Side-chain swaps in a nanobody designed against KAT6B

The target was human histone acetyltransferase KAT6B, in this stretch of sequence: GSHMDPIPICSFCLGTKESNREKKPEELLSCADCGSSGHPSCLKFCPELTTNVKALRWQCIECKTCSACRVQGRNADNMLFCDSCDRGFHMECCDPPLSRMPKGMWICQVCRPKKK

The starting nanobody, numbered sequentially along the chain, was: EVQLVESGGGLVQPGGSLRLSCAASGFTISSDTMAWFRQAPGKEREGVSGINPDSGVTYYADSVKGRFTISSDNAKNTVYLQMNSLRPEDTAVYYCARGGRPLFNPLLARFYKYWGKGTLVTVSS

Backbone model:
């Protein structure tokens, strides 16, 4: 589908790649759909998450679709975001399906090791 | 437990002003976006204004730009909405909301997890 070009300004601090909130250079992460951008520090992404997100077609929270069913659905408050890759999953689309929001860190089925 | 309590609603004539307050408890106002939404009878809840208290960046729906001002007082753990030049179409229940994650478009209600009970604003002659 179509997408907007990356916006070269952080939506959260209004800085560029040359100046984050600490006045230090920090490359922006940009939504593949709407082009909205933020510094990883403003998004509260740790370095490991940032590295993994850069390797993916990343969607911001507003554009995020479920990685299993590929739609946003009506109930966005039931969507989980993986702490390793930021993929979104509806609770019912998790493997195994979840009936409650996890407390703390959650790692999606794509990022978990699989064993035969 | 996270709670958001709105106050300051009431009956006001067109052209009048009101200041709404949202007192937060169970958390400290943080870098997460705080916002005001409203819902008129028979209509969907719509975004009015948002603020990132850490950076001070604010957002406004087009229908309220120039008339409404969002602000925060971190010492009082409170977010405000100053509403000037009120119109009958501003009549609604106004809700304070706290986002669970940083939002690029803070006026989309579906992405807010924490809500107050609302305060009624009636603009009528």
């Amino acid at each position: 589908g179509s997408h907007m070009d990356p916006i070269p300004i952080c939506s959260f601090c209004l800085g560029t790649k040359e100046s984050n909130r600490e006045k230090k250079p920090e490359e922006l992460l940009s939504c593949a759909d709407c082009g909205s951008s933020g510094h990883p520090s403003c998004l509260k992404f740790c370095p490991e998450l940032t590295t993994n997100v850069k390797a993916l077609r990343w969607q911001c929270i507003e554009c995020k679709t479920c990685s299993a069913c590929r739609v946003q659905g009506r109930n966005a408050d039931n969507m989980l975001f993986c702490d390793s890759c930021d993929r979104g999953f509806h609770m019912e689309c998790c493997d195994p399906p979840l009936s409650r929001m996890p407390k703390g860190m959650w790692i999606c089925q794509v990022c978990r090791p699989k064993k035969k | 437990e996270v709670q958001l309590v709105e106050s300051g609603g009431g009956l006001v004539q067109p052209g009048g002003s009101l200041r709404l307050s949202c007192a937060a408890s169970g958390f400290t106002i943080s870098s997460d976006t705080m916002a005001w939404f409203r819902q008129a009878p028979g209509k969907e809840r719509e975004g009015v204004s948002g603020i990132n208290p850490d950076s001070g960046v604010t957002y406004y729906a087009d229908s309220v730009k120039g008339r409404f001002t969002i602000s925060s007082d971190n010492a009082k753990n409170t977010v405000y909405l100053q509403m000037n030049s009120l119109r009958p179409e501003d009549t609604a229940v106004y809700y304070c909301a706290r986002g669970g994650r940083p939002l690029f478009n803070p006026l989309l209600a579906r992405f807010y997890k924490y809500w107050g009970k609302g305060t009624l604003v009636t603009v009528s002659s």

All structures and outcomes here are predictions from a structural model, and none was measured.

The first design carried R101L in the binder's CDR3, and its predicted recognition of the target was poorer than that of the starting nanobody, which stayed the running best. Arg101 had rested against target Ile61 and Phe81 and formed a salt bridge with target Asp86. Leucine offered a nonpolar surface but no charge to pair with the aspartate. The variant could not be placed reliably on the target, so blaming the missing bridge is an inference.

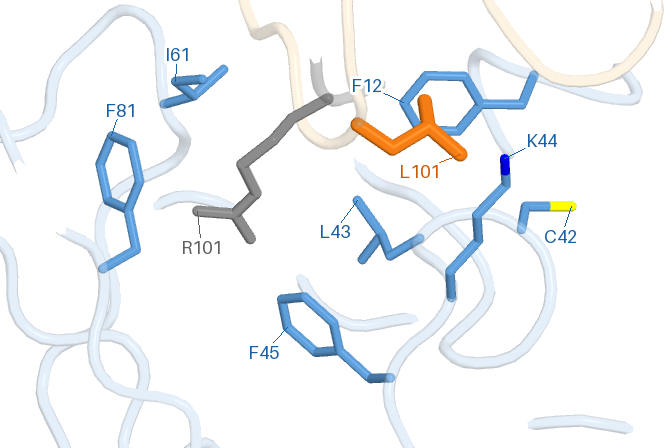
R101L laid onto the earlier pose, with the old side chain gray, the new one orange and target residues, including Ile61 and Phe81, blue. Only one of the repeated predictions is pictured each time, with dashes for its possible hydrogen bonds; the text goes by what most predictions agree on, which may be fewer bonds.

The R101F variant's affinity was estimated to be lower than that of the running best. A phenyl ring might in principle suit target Ile61 and Phe81, but it could not replace arginine's pairing with Asp86, and no dependable binding mode emerged.

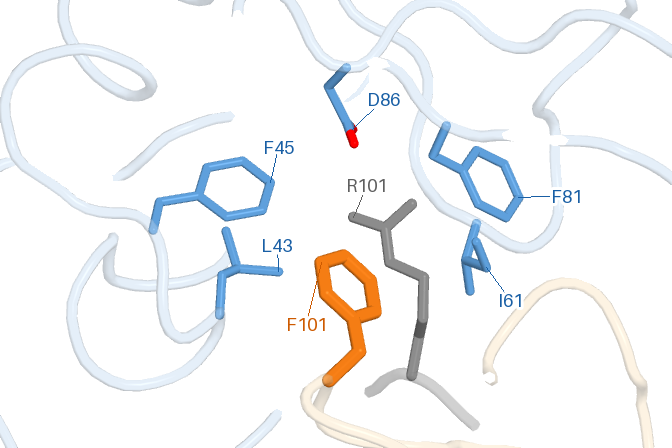
R101F with target Leu43, Phe45, Ile61, Phe81 and Asp86.

Judged against the running best, R101Y conferred diminished predicted binding. Tyrosine's hydroxyl can donate a hydrogen bond to a carboxylate, yet this complex was also uncertain. A rigid, neutral ring was apparently a poor substitute for a flexible chain that carried a positive charge to target Asp86.

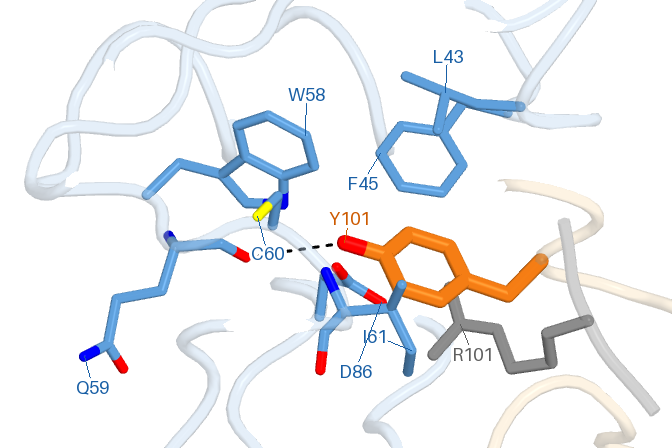
R101Y with target residues including Trp58, Ile61 and Asp86.

With Y59W in CDR2, the binder's hold on the target was expected to tighten. Tyr59 had only grazed target Ser11, and the larger tryptophan did the same, so the contacts did not explain the gain. This design became the running best, and Trp59 was carried forward.

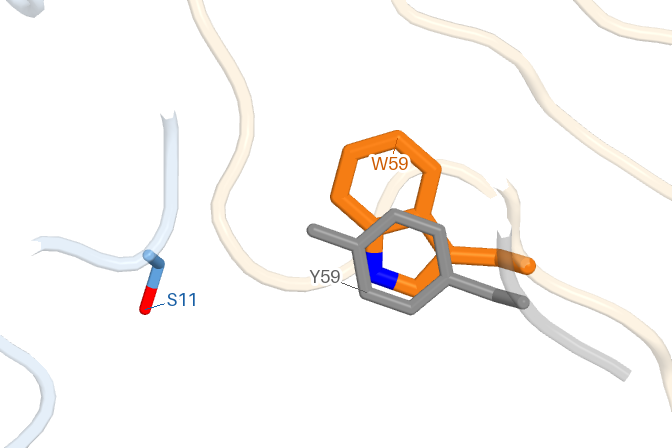
Y59W beside target Ser11.

In the P102F variant, modelled recognition of the target was far poorer than in the running best. Pro102 in CDR3 had nestled against target Phe12 and Leu43, whereas the variant had no trustworthy placement. Proline is compact and restricts the backbone, so phenylalanine may have both crowded this nonpolar patch and relaxed the shape of the loop.

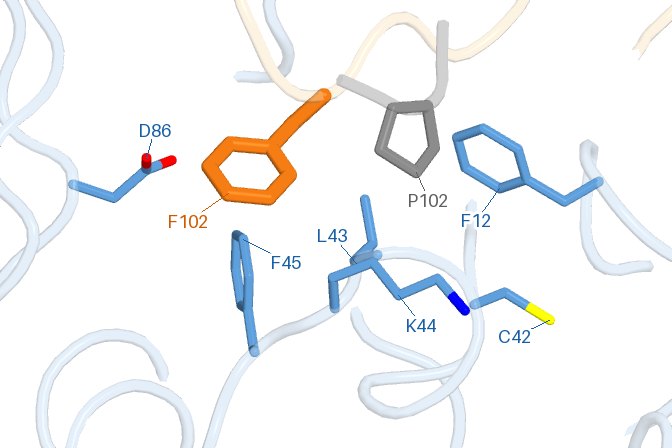
P102F with target residues including Phe12, Leu43 and Lys44.

The P102W variant's affinity was estimated to be much lower than that of the running best. Its position on the target was too uncertain to say what replaced proline's contacts with target Phe12 and Leu43. The result fitted the idea that this spot had little room for an aromatic ring.

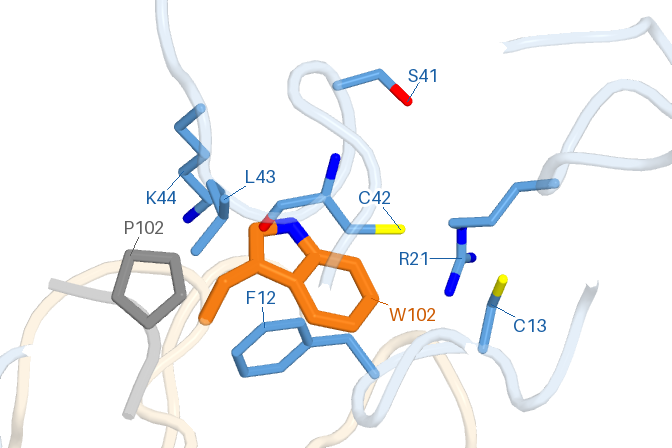
P102W laid onto the earlier pose, near target Phe12, Cys42, Leu43 and Lys44.

Compared with the running best, F104R in CDR3 weakened computed binding. Phe104 had filled a pocket lined by target Ser11, Phe12, Ser36, Ser37, Leu43, Trp58 and Cys60. Arg104 instead lay against target Glu62, making a salt bridge and a backbone hydrogen bond with it. Elsewhere, binder Lys113 gained contact with target Met101, while binder Ser55 lost its hydrogen bond to the backbone of target Phe12. The new charge pair probably could not make up for leaving the pocket.

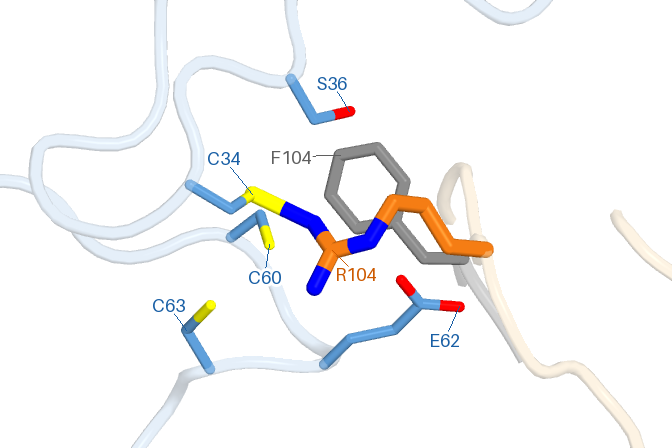
F104R, with the old binder laid onto the new pose, near target Ser36, Cys60 and Glu62.

With R101Q present, the binder's hold was predicted to loosen sharply. Glutamine is polar and fairly long, but it is neutral and shorter than arginine. No reliable complex was obtained, which suggested that the ability to form hydrogen bonds was not enough to replace arginine's reach across target Ile61 and Phe81 to Asp86.

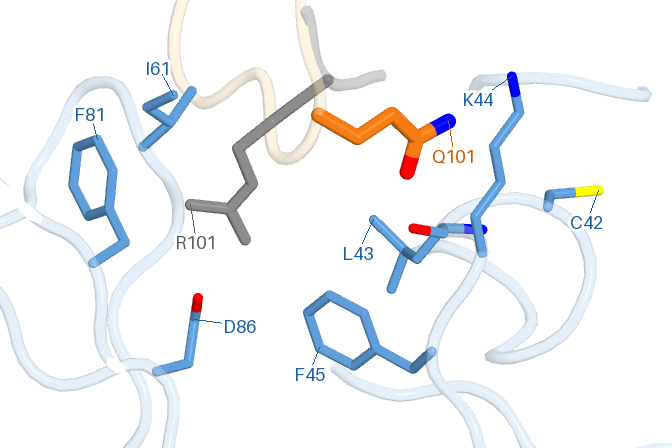
R101Q laid onto the earlier pose, near target Ile61, Phe81 and Asp86.

In the F104S variant, predicted recognition fell far below that of the running best, and the model did not settle on a binding mode. Serine is small and polar, with nothing like the ring that had sat among target Phe12, Leu43 and Trp58. Together with F104R, this pointed to Phe104 as a hydrophobic anchor.

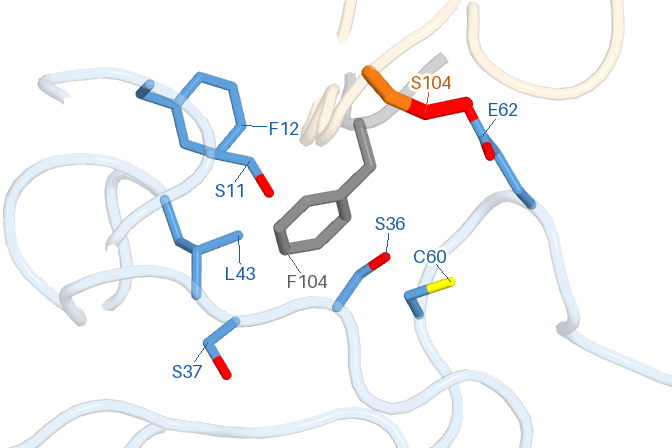
F104S with target residues including Phe12, Ser36, Leu43 and Cys60.

The estimated affinity of the P102M variant was lower than that of the running best. Met102 kept proline's contacts with target Phe12 and Leu43 and also reached Lys44. A flexible chain may have fitted more easily than the aromatic rings, which would account for the milder loss. That it lost at all suggested that proline's small size or its restraint of the backbone mattered more than an added contact.

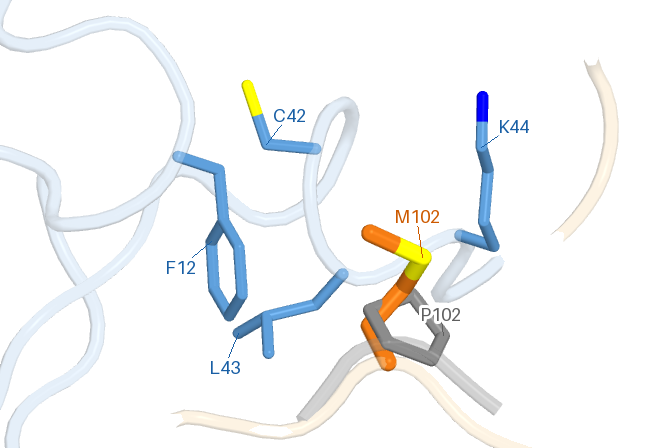
P102M with target Phe12, Cys42, Leu43 and Lys44.

Judged against the running best, N52Y in CDR2 conferred greatly improved predicted binding. Asn52 had scarcely reached target Phe12, whereas Tyr52 packed against it. Trading a short amide for an aromatic ring probably buried more of this nonpolar side chain, which binder Pro102 and Phe104 already touched from CDR3. The running best now carried N52Y+Y59W.

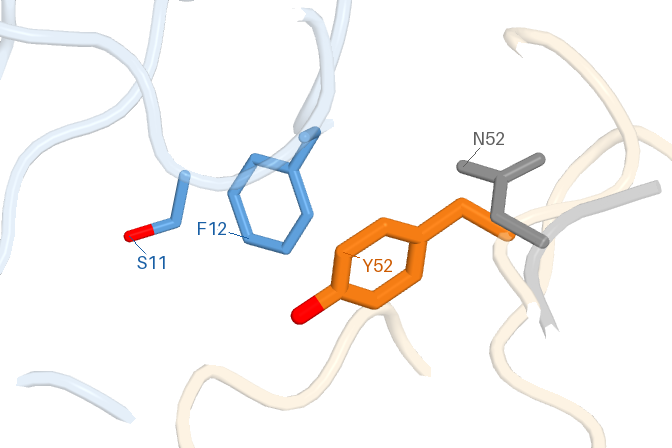
N52Y with target Ser11 and Phe12.

When R101L was tried on this new background, the binder's hold was expected to loosen greatly. This time the contacts could be read: Leu101 stayed against target Ile61, but the salt bridge to Asp86 was gone. Binder Asp54 also lost a backbone hydrogen bond with target Arg21 and a salt bridge with target Lys44, and binder Ser55 came away from target Cys13. A new backbone hydrogen bond between binder Ser31 and target Lys44 evidently did not compensate. Nonpolar contact alone seemed insufficient at position 101, and the disturbance reached as far as CDR2.

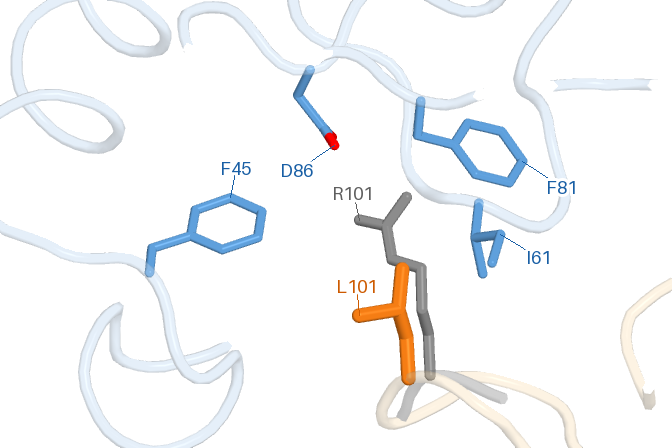
R101L with target Phe45, Ile61, Phe81 and Asp86.

In the F111I variant, computed recognition of the target was improved over the running best. Both Phe111 and Ile111, in CDR3, leaned on target Glu62, and the changes in contacts appeared in CDR2. Binder Tyr52 now touched target Cys42 and formed a hydrogen bond to its backbone, and binder Val57 reached target Phe12, although binder Ser55 lost contact with target Cys13. The smaller side chain may have let the nanobody seat itself more closely. The swap was kept, making N52Y+Y59W+F111I the running best.

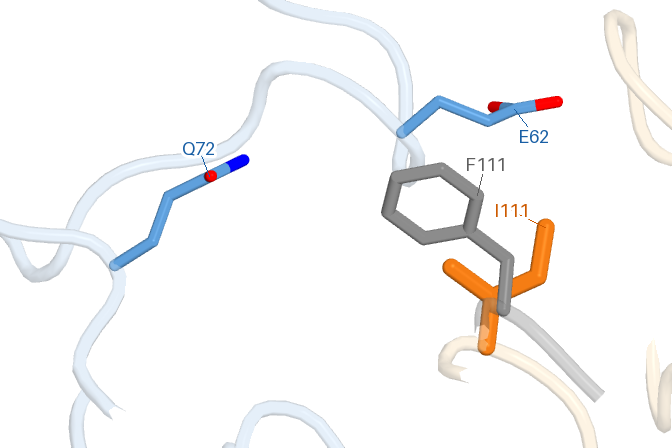
F111I with target Glu62 and Gln72.

The V57I variant's affinity was estimated to be below that of the running best. Val57 in CDR2 had touched target Phe12 and Leu14, and isoleucine added Cys13 to these. However, binder Tyr52 no longer packed against target Cys42, nor binder Ser55 against target Arg21. The extra carbon may have nudged the loop away, gaining a local contact at its neighbours' expense.

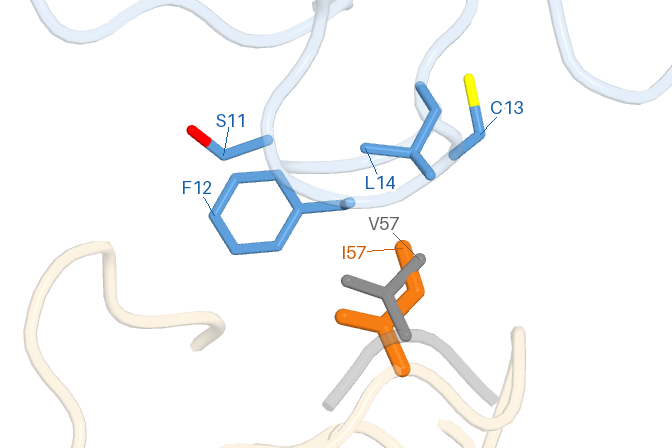
V57I with target Ser11, Phe12, Cys13 and Leu14.

Relative to the running best, R101N gave much weaker modelled binding. On this background Arg101 still met target Ile61 and Asp86, but it also sat close to the like charge of target Lys64. Asparagine would remove that repulsion, yet it left the complex poorly defined. Any relief was presumably outweighed by losing arginine's length and salt bridge.

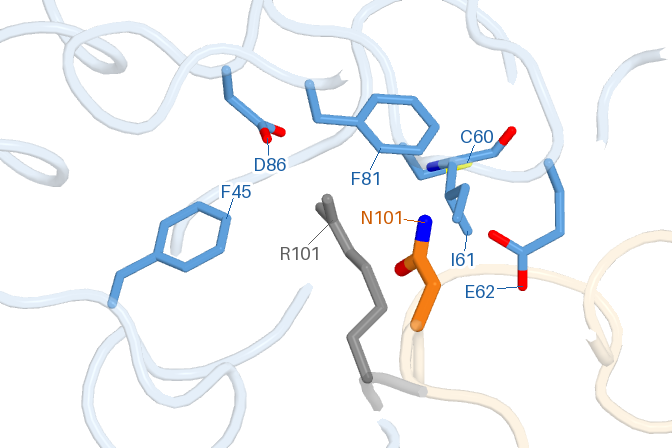
R101N laid onto the earlier pose, near target Ile61, Glu62, Phe81 and Asp86.

With R101G in place, the binder's grip was predicted to slacken severely, and no credible placement was found. Glycine had no side chain to offer target Ile61 or Asp86, and it may also have made CDR3 more flexible just ahead of Pro102.

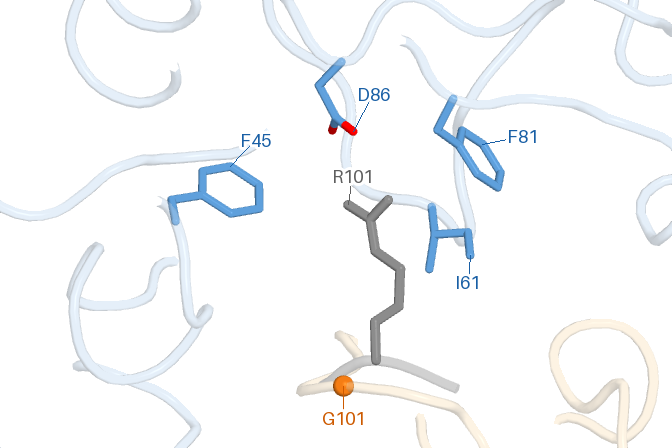
R101G laid onto the earlier pose, with target Phe45, Ile61, Phe81 and Asp86.

In the K113G variant, predicted recognition was poorer than in the running best. Lys113, late in CDR3, had only brushed target Asp77, Met79 and Met101. Gly113 made no consistent contact, and binder Tyr52 lost its packing against target Cys42. Such light contacts hardly explained the loss, though a looser loop or a missing attraction to target Asp77 could have contributed.

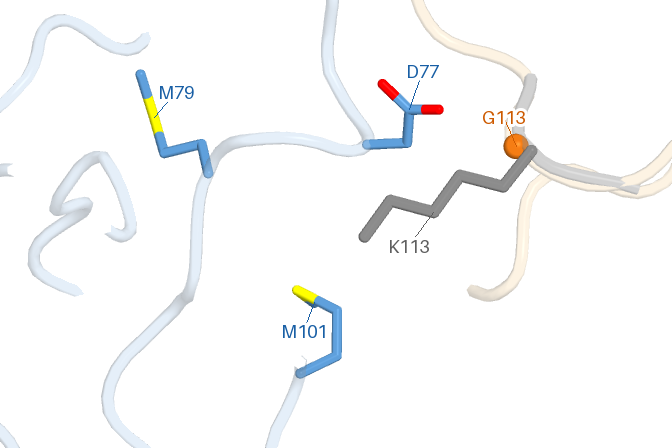
K113G with target Asp77, Met79 and Met101.

The best design overall was N52Y+Y59W+F111I, which had a confidently modelled interface and was predicted to bind far better than the starting nanobody. Its sequence was: EVQLVESGGGLVQPGGSLRLSCAASGFTISSDTMAWFRQAPGKEREGVSGIYPDSGVTWYADSVKGRFTISSDNAKNTVYLQMNSLRPEDTAVYYCARGGRPLFNPLLARIYKYWGKGTLVTVSS

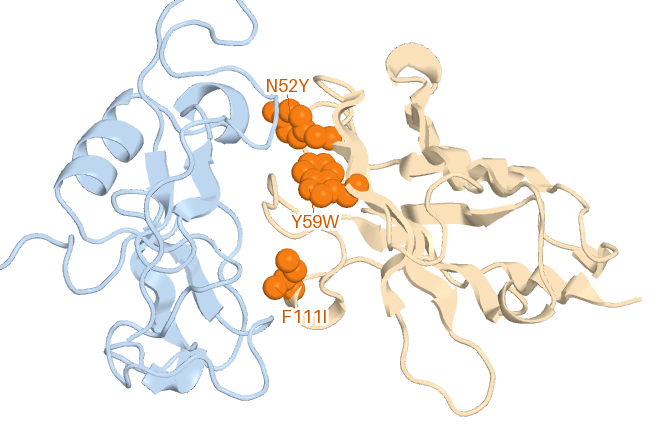
The whole final complex, with the target pale blue, the binder pale orange and the side chains changed by N52Y+Y59W+F111I as orange spheres.

For this target, the predictions favored a CDR3 built around Arg101, Pro102 and Phe104. Position 101 appeared to need a long, positive side chain that could lie along target Ile61 and pair with Asp86, since every neutral replacement tried fared worse. Position 102 did best with a compact proline against target Phe12 and Leu43, and position 104 with an aromatic ring in the pocket around target Phe12, Trp58 and Cys60. Binder Leu103, Asn105, Leu108 and Arg110 all contacted target Glu62 in the final model, but they were never varied.

In CDR2, the predictions favored covering target Phe12 with a tyrosine at 52, which could also bond to the backbone of target Cys42, and with valine rather than isoleucine at 57. Tryptophan at binder position 59 and isoleucine at 111 in CDR3 were preferred too, for reasons their own contacts did not reveal. The swaps to avoid were those that removed the charge at 101, added bulk at 102 or 57, put a polar or charged residue at 104, or cut Lys113 back to glycine. An added contact at the swapped position was no guarantee of better predicted binding, so each swap was best judged by what it did to the whole interface.